# Substitutions in a minibinder against a Leptospira helix-turn-helix protein

The starting design was a 91-residue minibinder that laid two helices against a DNA-binding helix-turn-helix protein from Leptospira. All structures and binding outcomes here were computed predictions, not measurements.

Target sequence, possibly one domain of the protein: MDLEQAHREALIDYIREFAGAKRGNQALLAKESGVPGSRISHLINNTGRPPGMDGLLTLAEAIIKLHKV

Starting binder sequence: STPERLLRLLQAAGEAIAEAVASGAAESTPLGKILMRWFARLLRLAVISITRGMESGEETEVQRRARGWLERHFGENPDVLRLVKETLAQQ

Structure prediction before any mutation:
């Protein structure tokens, strides 16, 4: 198992599941993370260059904060 | 560092799950279910990483801190304990 790739896939799946779970979650994620909505849309649609680990971690951290609020 | 950020995410997710269980939201909402599944996946990857570090004799400081956190957390959170047991049973 490639642990780096497995972590990337876990983060991507989490971000996609959150964004799809409720209308408006993608906009909330963009606001909380500071990551442009267009980049989040590209990740969700699997278009363009995939984010690096720092970008994926930033998005996942934002999702956790949104769960706690 | 990336390993430190992953450890902090695991810890923060565990705290969020504990709060969601206490409020009754963990399995009753779509977000609670997503968090539970994701935490299990992160936990499995953490255990695999720690196991490889121990077997190789090259356990990093972050891996050692992650192992210590898991050992402490097992006795205080039965949902986390169940997930780690499932991960450790995979051989």

On binder helix 1, R5 formed salt bridges with target D54 and E61, hydrogen-bonded to T58 and lay against L57. Binder T2 met target M53, binder L6 covered target H7, M53 and L57, and binder L9 rested on target A60 and E61. Farther along, target K68 paired with binder E15 and touched binder A16.

On helix 2, binder L31 and L35 both met target H67, with the former also reaching target F18. Binder I34 lay across target Y14 and E17. Binder W38 sat against target Y14 and I64 and hydrogen-bonded to the backbone of A10. Binder R37 and R41 formed salt bridges with target E17 and D13, respectively. Binder L45, I48 and R52 covered the target's N-terminal stretch at M1, L3, A6 and H7.

Each trial altered the incumbent, meaning the best design so far, and was compared with it.

## Trial 1: L to A at position 35

Carrying L to A at position 35, the modelled complex appeared far less stable than the incumbent. The leucine had rested against target H67, and with alanine the binder could no longer be placed reliably. A lone methyl group probably left a gap where the interface needed nonpolar bulk. The starting design remained the incumbent.

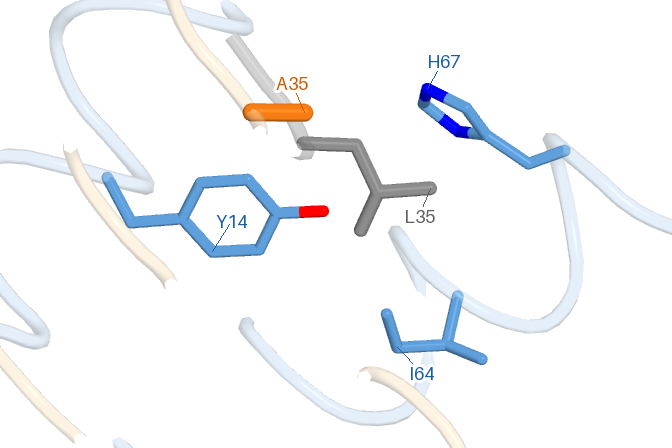
L to A at binder position 35, with the old side chain gray, the new one orange, and target Y14, I64 and H67 blue. Here and below, any dashes link polar atoms that lie close in one sampled model; the text goes by what most predictions agree on, which may be fewer bonds.

## Trial 2: W to F at position 38, L to E at position 45

The variant with W to F at position 38 and L to E at position 45 was predicted to gain affinity. Binder F38 gave up the tryptophan's backbone hydrogen bond and its contact with target I64, but nestled against target A10, L11 and Y14. Binder E45 kept the leucine's contacts with target A6 and H7. The smaller ring may have fitted the target helix better, although neither substitution was tested alone. Both were carried forward.

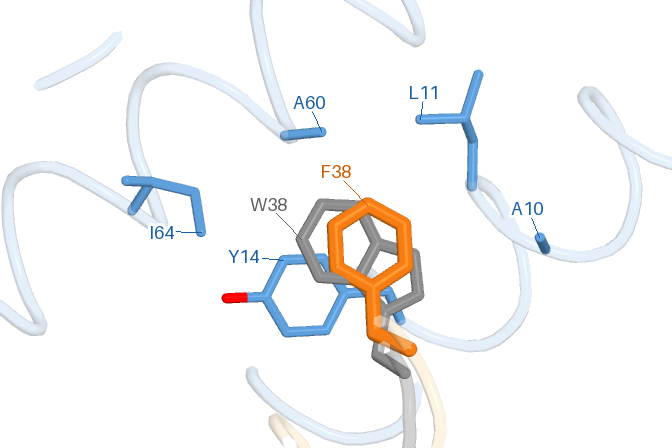
W to F at binder position 38, with target A10, L11, Y14, A60 and I64.

## Trial 3: R to W at position 5, F to Y at position 38

With R to W at position 5 and F to Y at position 38, predicted binding moved sharply downward. No dependable arrangement of the complex emerged, and the incumbent stood. Tryptophan could not replace the charge that binder R5 had offered target D54 and E61, while tyrosine added a hydroxyl to a ring that had sat against nonpolar target A10 and L11. Either change could have been responsible.

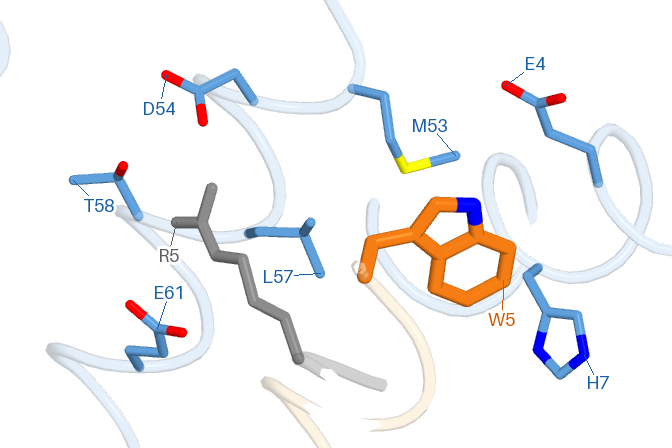
R to W at binder position 5, with target residues including D54, L57, T58 and E61.

## Trial 4: A to M at position 13, R to P at position 41

Under A to M at position 13 and R to P at position 41, computed binding was severely impaired. Binder A13 had only grazed target I64, whereas binder R41 had lain against target A10 and paired with D13. The variant's placement was uncertain. Proline removed the charge and probably distorted helix 2, since it lacks the backbone hydrogen a helix needs, but methionine may also have crowded the interface. Neither was kept.

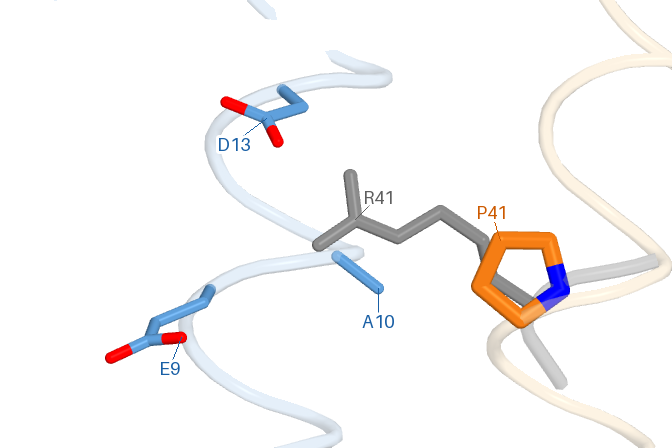
R to P at binder position 41, with target E9, A10 and D13.

## Trial 5: L to S at position 35, S to L at position 49

Together, L to S at position 35 and S to L at position 49 greatly lowered predicted affinity. Binder L35 had leaned on target H67 and binder S49 had skimmed target L3, but the variant found no convincing docking position and was dropped. The result echoed trial 1, suggesting that a small side chain at position 35 was again the problem, though the new leucine could not be ruled out.

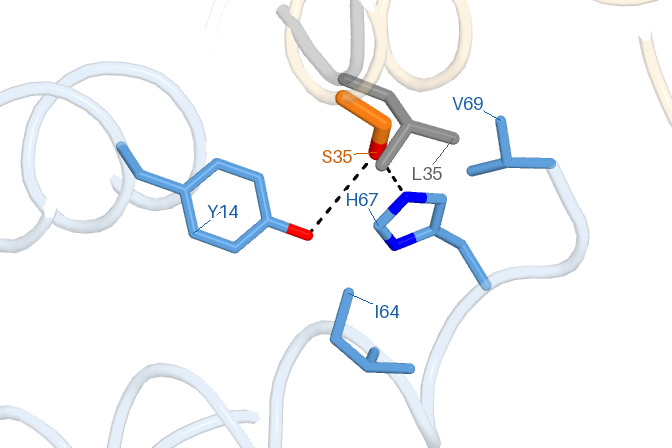
L to S at binder position 35, with target Y14, I64, H67 and V69.

## Trial 6: R to Y at position 37, F to Y at position 38

R to Y at position 37 with F to Y at position 38 was expected to impair binding severely. The bound arrangement became uncertain, and the incumbent stayed. Neutral tyrosine could not reproduce the salt bridge from binder R37 to target E17. Tyrosine at position 38 had also featured in trial 3, hinting that its hydroxyl suited the patch at target A10, L11 and Y14 poorly. Both trials removed a salt-bridging arginine too, so the cause stayed open.

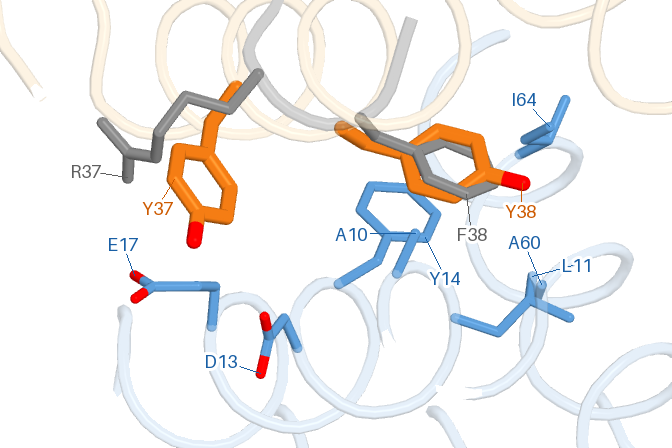
R to Y at binder position 37 and F to Y at position 38, with target residues including A10, L11, Y14 and E17.

## Trial 7: L to A at position 31, E to L at position 45

Carrying L to A at position 31 and E to L at position 45, the modelled complex appeared more stable than the incumbent. Binder A31 lost touch with target F18 and only brushed H67. The restored L45 met target A6 and H7, as the glutamate had, and binder I48 regained contact with target M1. Leucine plausibly suited this largely nonpolar patch better than a carboxylate, but its effect could not be separated from the alanine's. The new incumbent carried A31, F38 and the original L45.

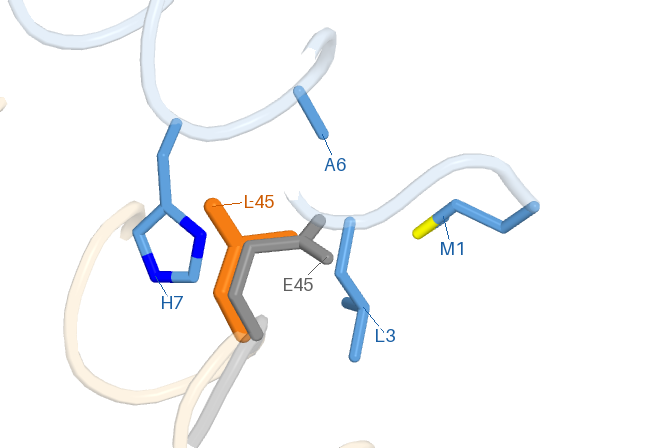
E to L at binder position 45, with target M1, L3, A6 and H7.

## Trial 8: S to A at position 49

The variant with S to A at position 49 was predicted to keep roughly the incumbent's affinity. Both side chains made only glancing contact with target L3, so the serine hydroxyl seemed to contribute little. Serine was retained.

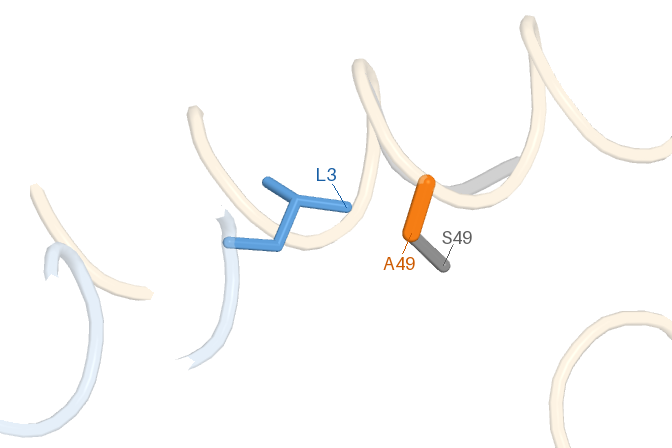
S to A at binder position 49, with target L3.

## Trial 9: L to I at position 45

For L to I at position 45, predicted binding showed no clear movement. Isoleucine kept the contacts with target A6 and H7 and also reached L3, while the distant salt bridge between binder E15 and target K68 disappeared. Either branched hydrophobic residue apparently served here, and leucine stayed.

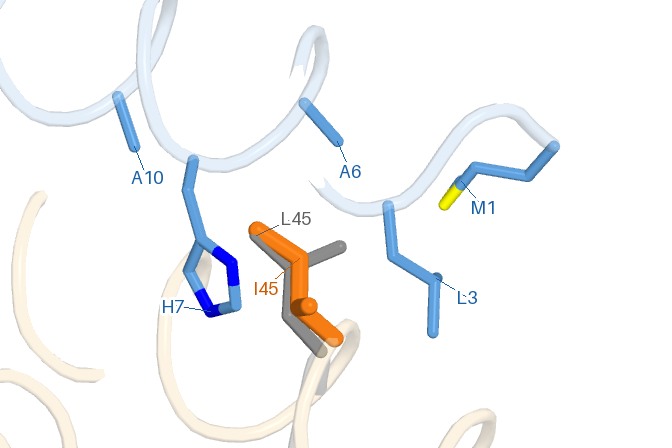
L to I at binder position 45, with target M1, L3, A6, H7 and A10.

## Trial 10: L to V at position 43

Under L to V at position 43, computed binding improved. Neither residue made lasting contact with the target. Elsewhere, binder E15 lost its salt bridge to target K68, and binder R41 lay less closely against target D13 while keeping their charge pairing. These contacts did not explain the gain. V43 joined A31 and F38 in the incumbent.

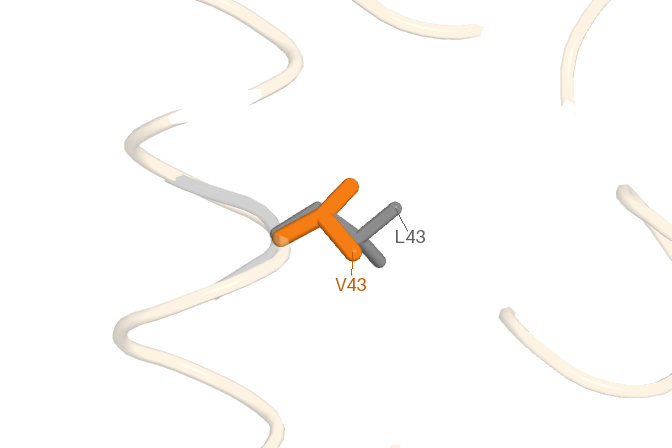
L to V at binder position 43, with no target residue near enough to be drawn.

## Trial 11: I to E at position 48

I to E at position 48 left predicted affinity essentially unchanged. Glutamate still lay against target L3 but lost the isoleucine's contact with target M1. Near the end of the interface, its charge could presumably stay in water. The substitution was not adopted.

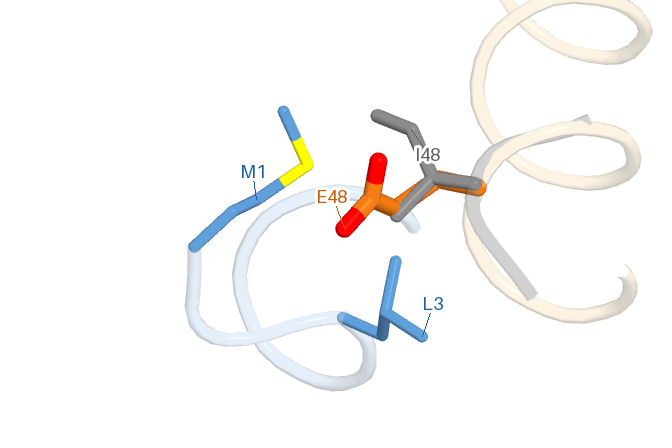
I to E at binder position 48, with target M1 and L3.

## Trial 12: L to S at position 45, I to K at position 48

L to S at position 45 with I to K at position 48 was expected to impair binding. Binder S45 kept target H7 but lost A6, and binder K48 lost target M1 and scarcely reached L3. The hydrogen bond from binder R52 to the backbone of target M1 also vanished. Each position had accepted glutamate in an earlier variant, so polarity alone was an unlikely cause. Serine's small size, the lysine, or losing both hydrophobic residues at once may have loosened this end. The incumbent stood.

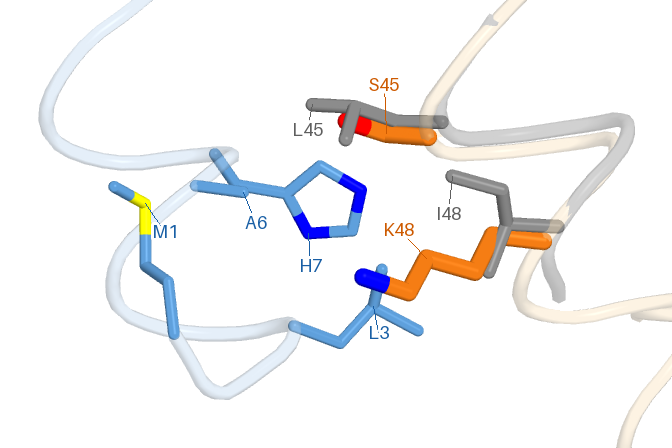
L to S at binder position 45 and I to K at position 48, with target M1, L3, A6 and H7.

## Trial 13: A to S at position 12, R to K at position 41

Carrying A to S at position 12 and R to K at position 41, the modelled complex appeared about as stable as the incumbent. Binder S12, like the alanine, only brushed target I64 and K68. Binder K41 preserved the contact with target A10 and the salt bridge to D13, suggesting that either long, positive side chain would do. Neither substitution was carried forward.

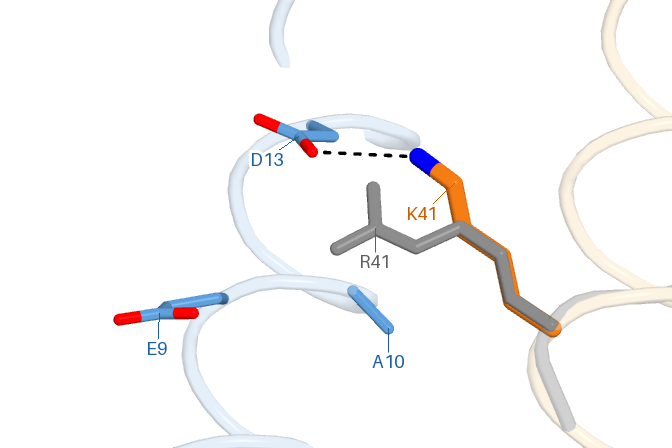
R to K at binder position 41, with target E9, A10 and D13.

## Trial 14: L to W at position 35

The variant with L to W at position 35 was predicted to lose affinity. Tryptophan stayed against target H67, added a hydrogen bond to it and reached target Y14, so the contacts alone did not account for the loss. The bulky ring may have fitted with some strain. Taken with the larger loss for alanine, this suggested a site sized for leucine, which was kept.

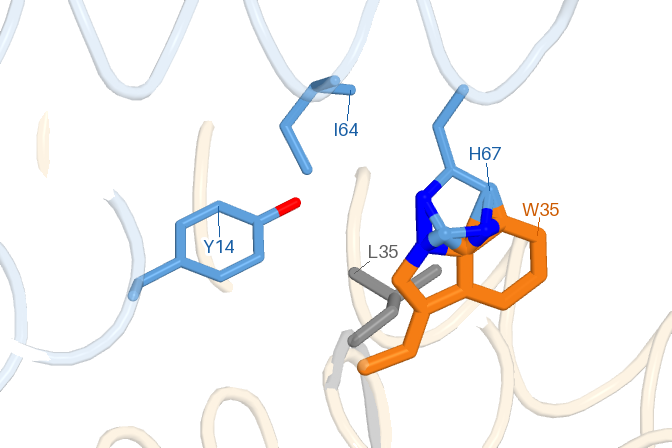
L to W at binder position 35, with target Y14, I64 and H67.

## Trial 15: R to E at position 52

With R to E at position 52, predicted binding stayed about level. Glutamate lost the arginine's hydrogen bond to the backbone of target M1 and kept only a faint contact with target L3. These peripheral interactions apparently mattered little, perhaps because water could replace the hydrogen bond. Arginine remained.

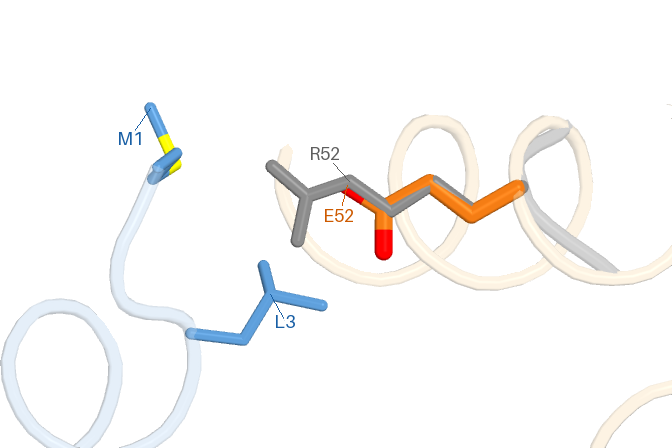
R to E at binder position 52, with target M1 and L3.

## Trial 16: L to I at position 45, S to R at position 49

Under L to I at position 45 and S to R at position 49, computed binding was broadly preserved. Binder I45 held the contacts with target A6 and H7, while binder R49 settled against target L3 and formed a salt bridge with E4. An exposed ion pair may only just have repaid the cost of shedding water and ordering a long side chain. The incumbent was unchanged.

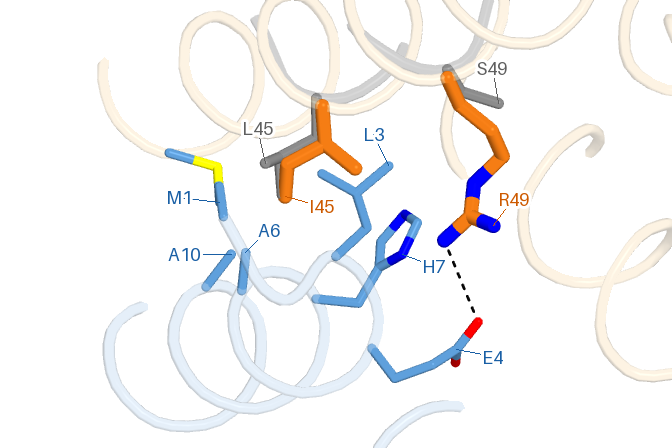
L to I at binder position 45 and S to R at position 49, with target residues including L3, E4, A6 and H7.

## The final design

The best design was the incumbent from trial 10, predicted to bind far better than the start, with a confidently modelled interface. It carried L to A at position 31, W to F at position 38 and L to V at position 43.

Final binder sequence: STPERLLRLLQAAGEAIAEAVASGAAESTPAGKILMRFFARLVRLAVISITRGMESGEETEVQRRARGWLERHFGENPDVLRLVKETLAQQ

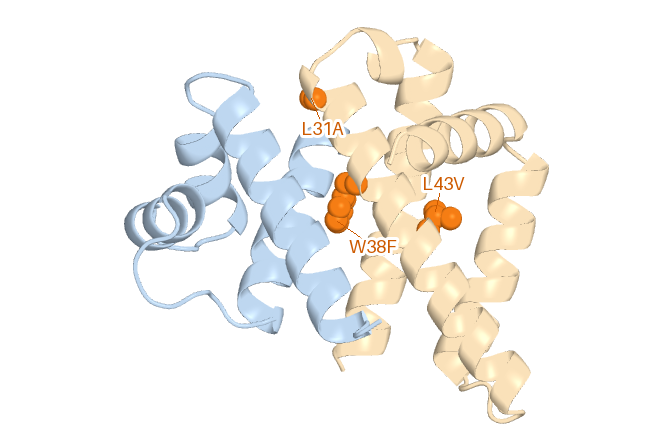
The whole final complex, with the target pale blue, the binder pale orange and the side chains that differ from the start as orange spheres.

## What this target wants from a binder

The predictions favored a closely fitted nonpolar center on binder helix 2, with leucine at position 35 against target H67 and phenylalanine at 38 against target A10, L11 and Y14. Binder L6, L9 and I34 extended the nonpolar contact but were never varied. Positive side chains faced the target's acidic residues: binder R5 at target D54 and E61, binder R37 at target E17, and arginine or lysine at binder position 41 at target D13.

Leucine and isoleucine served about equally at binder position 45, while positions 48, 49 and 52 each tolerated a charged residue. Valine was favored at 43 for no evident reason. A31, like F38, arrived in a paired change, so its individual value remained unknown.

The predictions argued against shrinking or greatly enlarging binder L35, and against combining serine at 45 with lysine at 48. On evidence from paired substitutions only, they also discouraged proline at 41, tyrosine at 38, and aromatic replacements for R5 or R37. Added contacts alone did not ensure better predicted binding.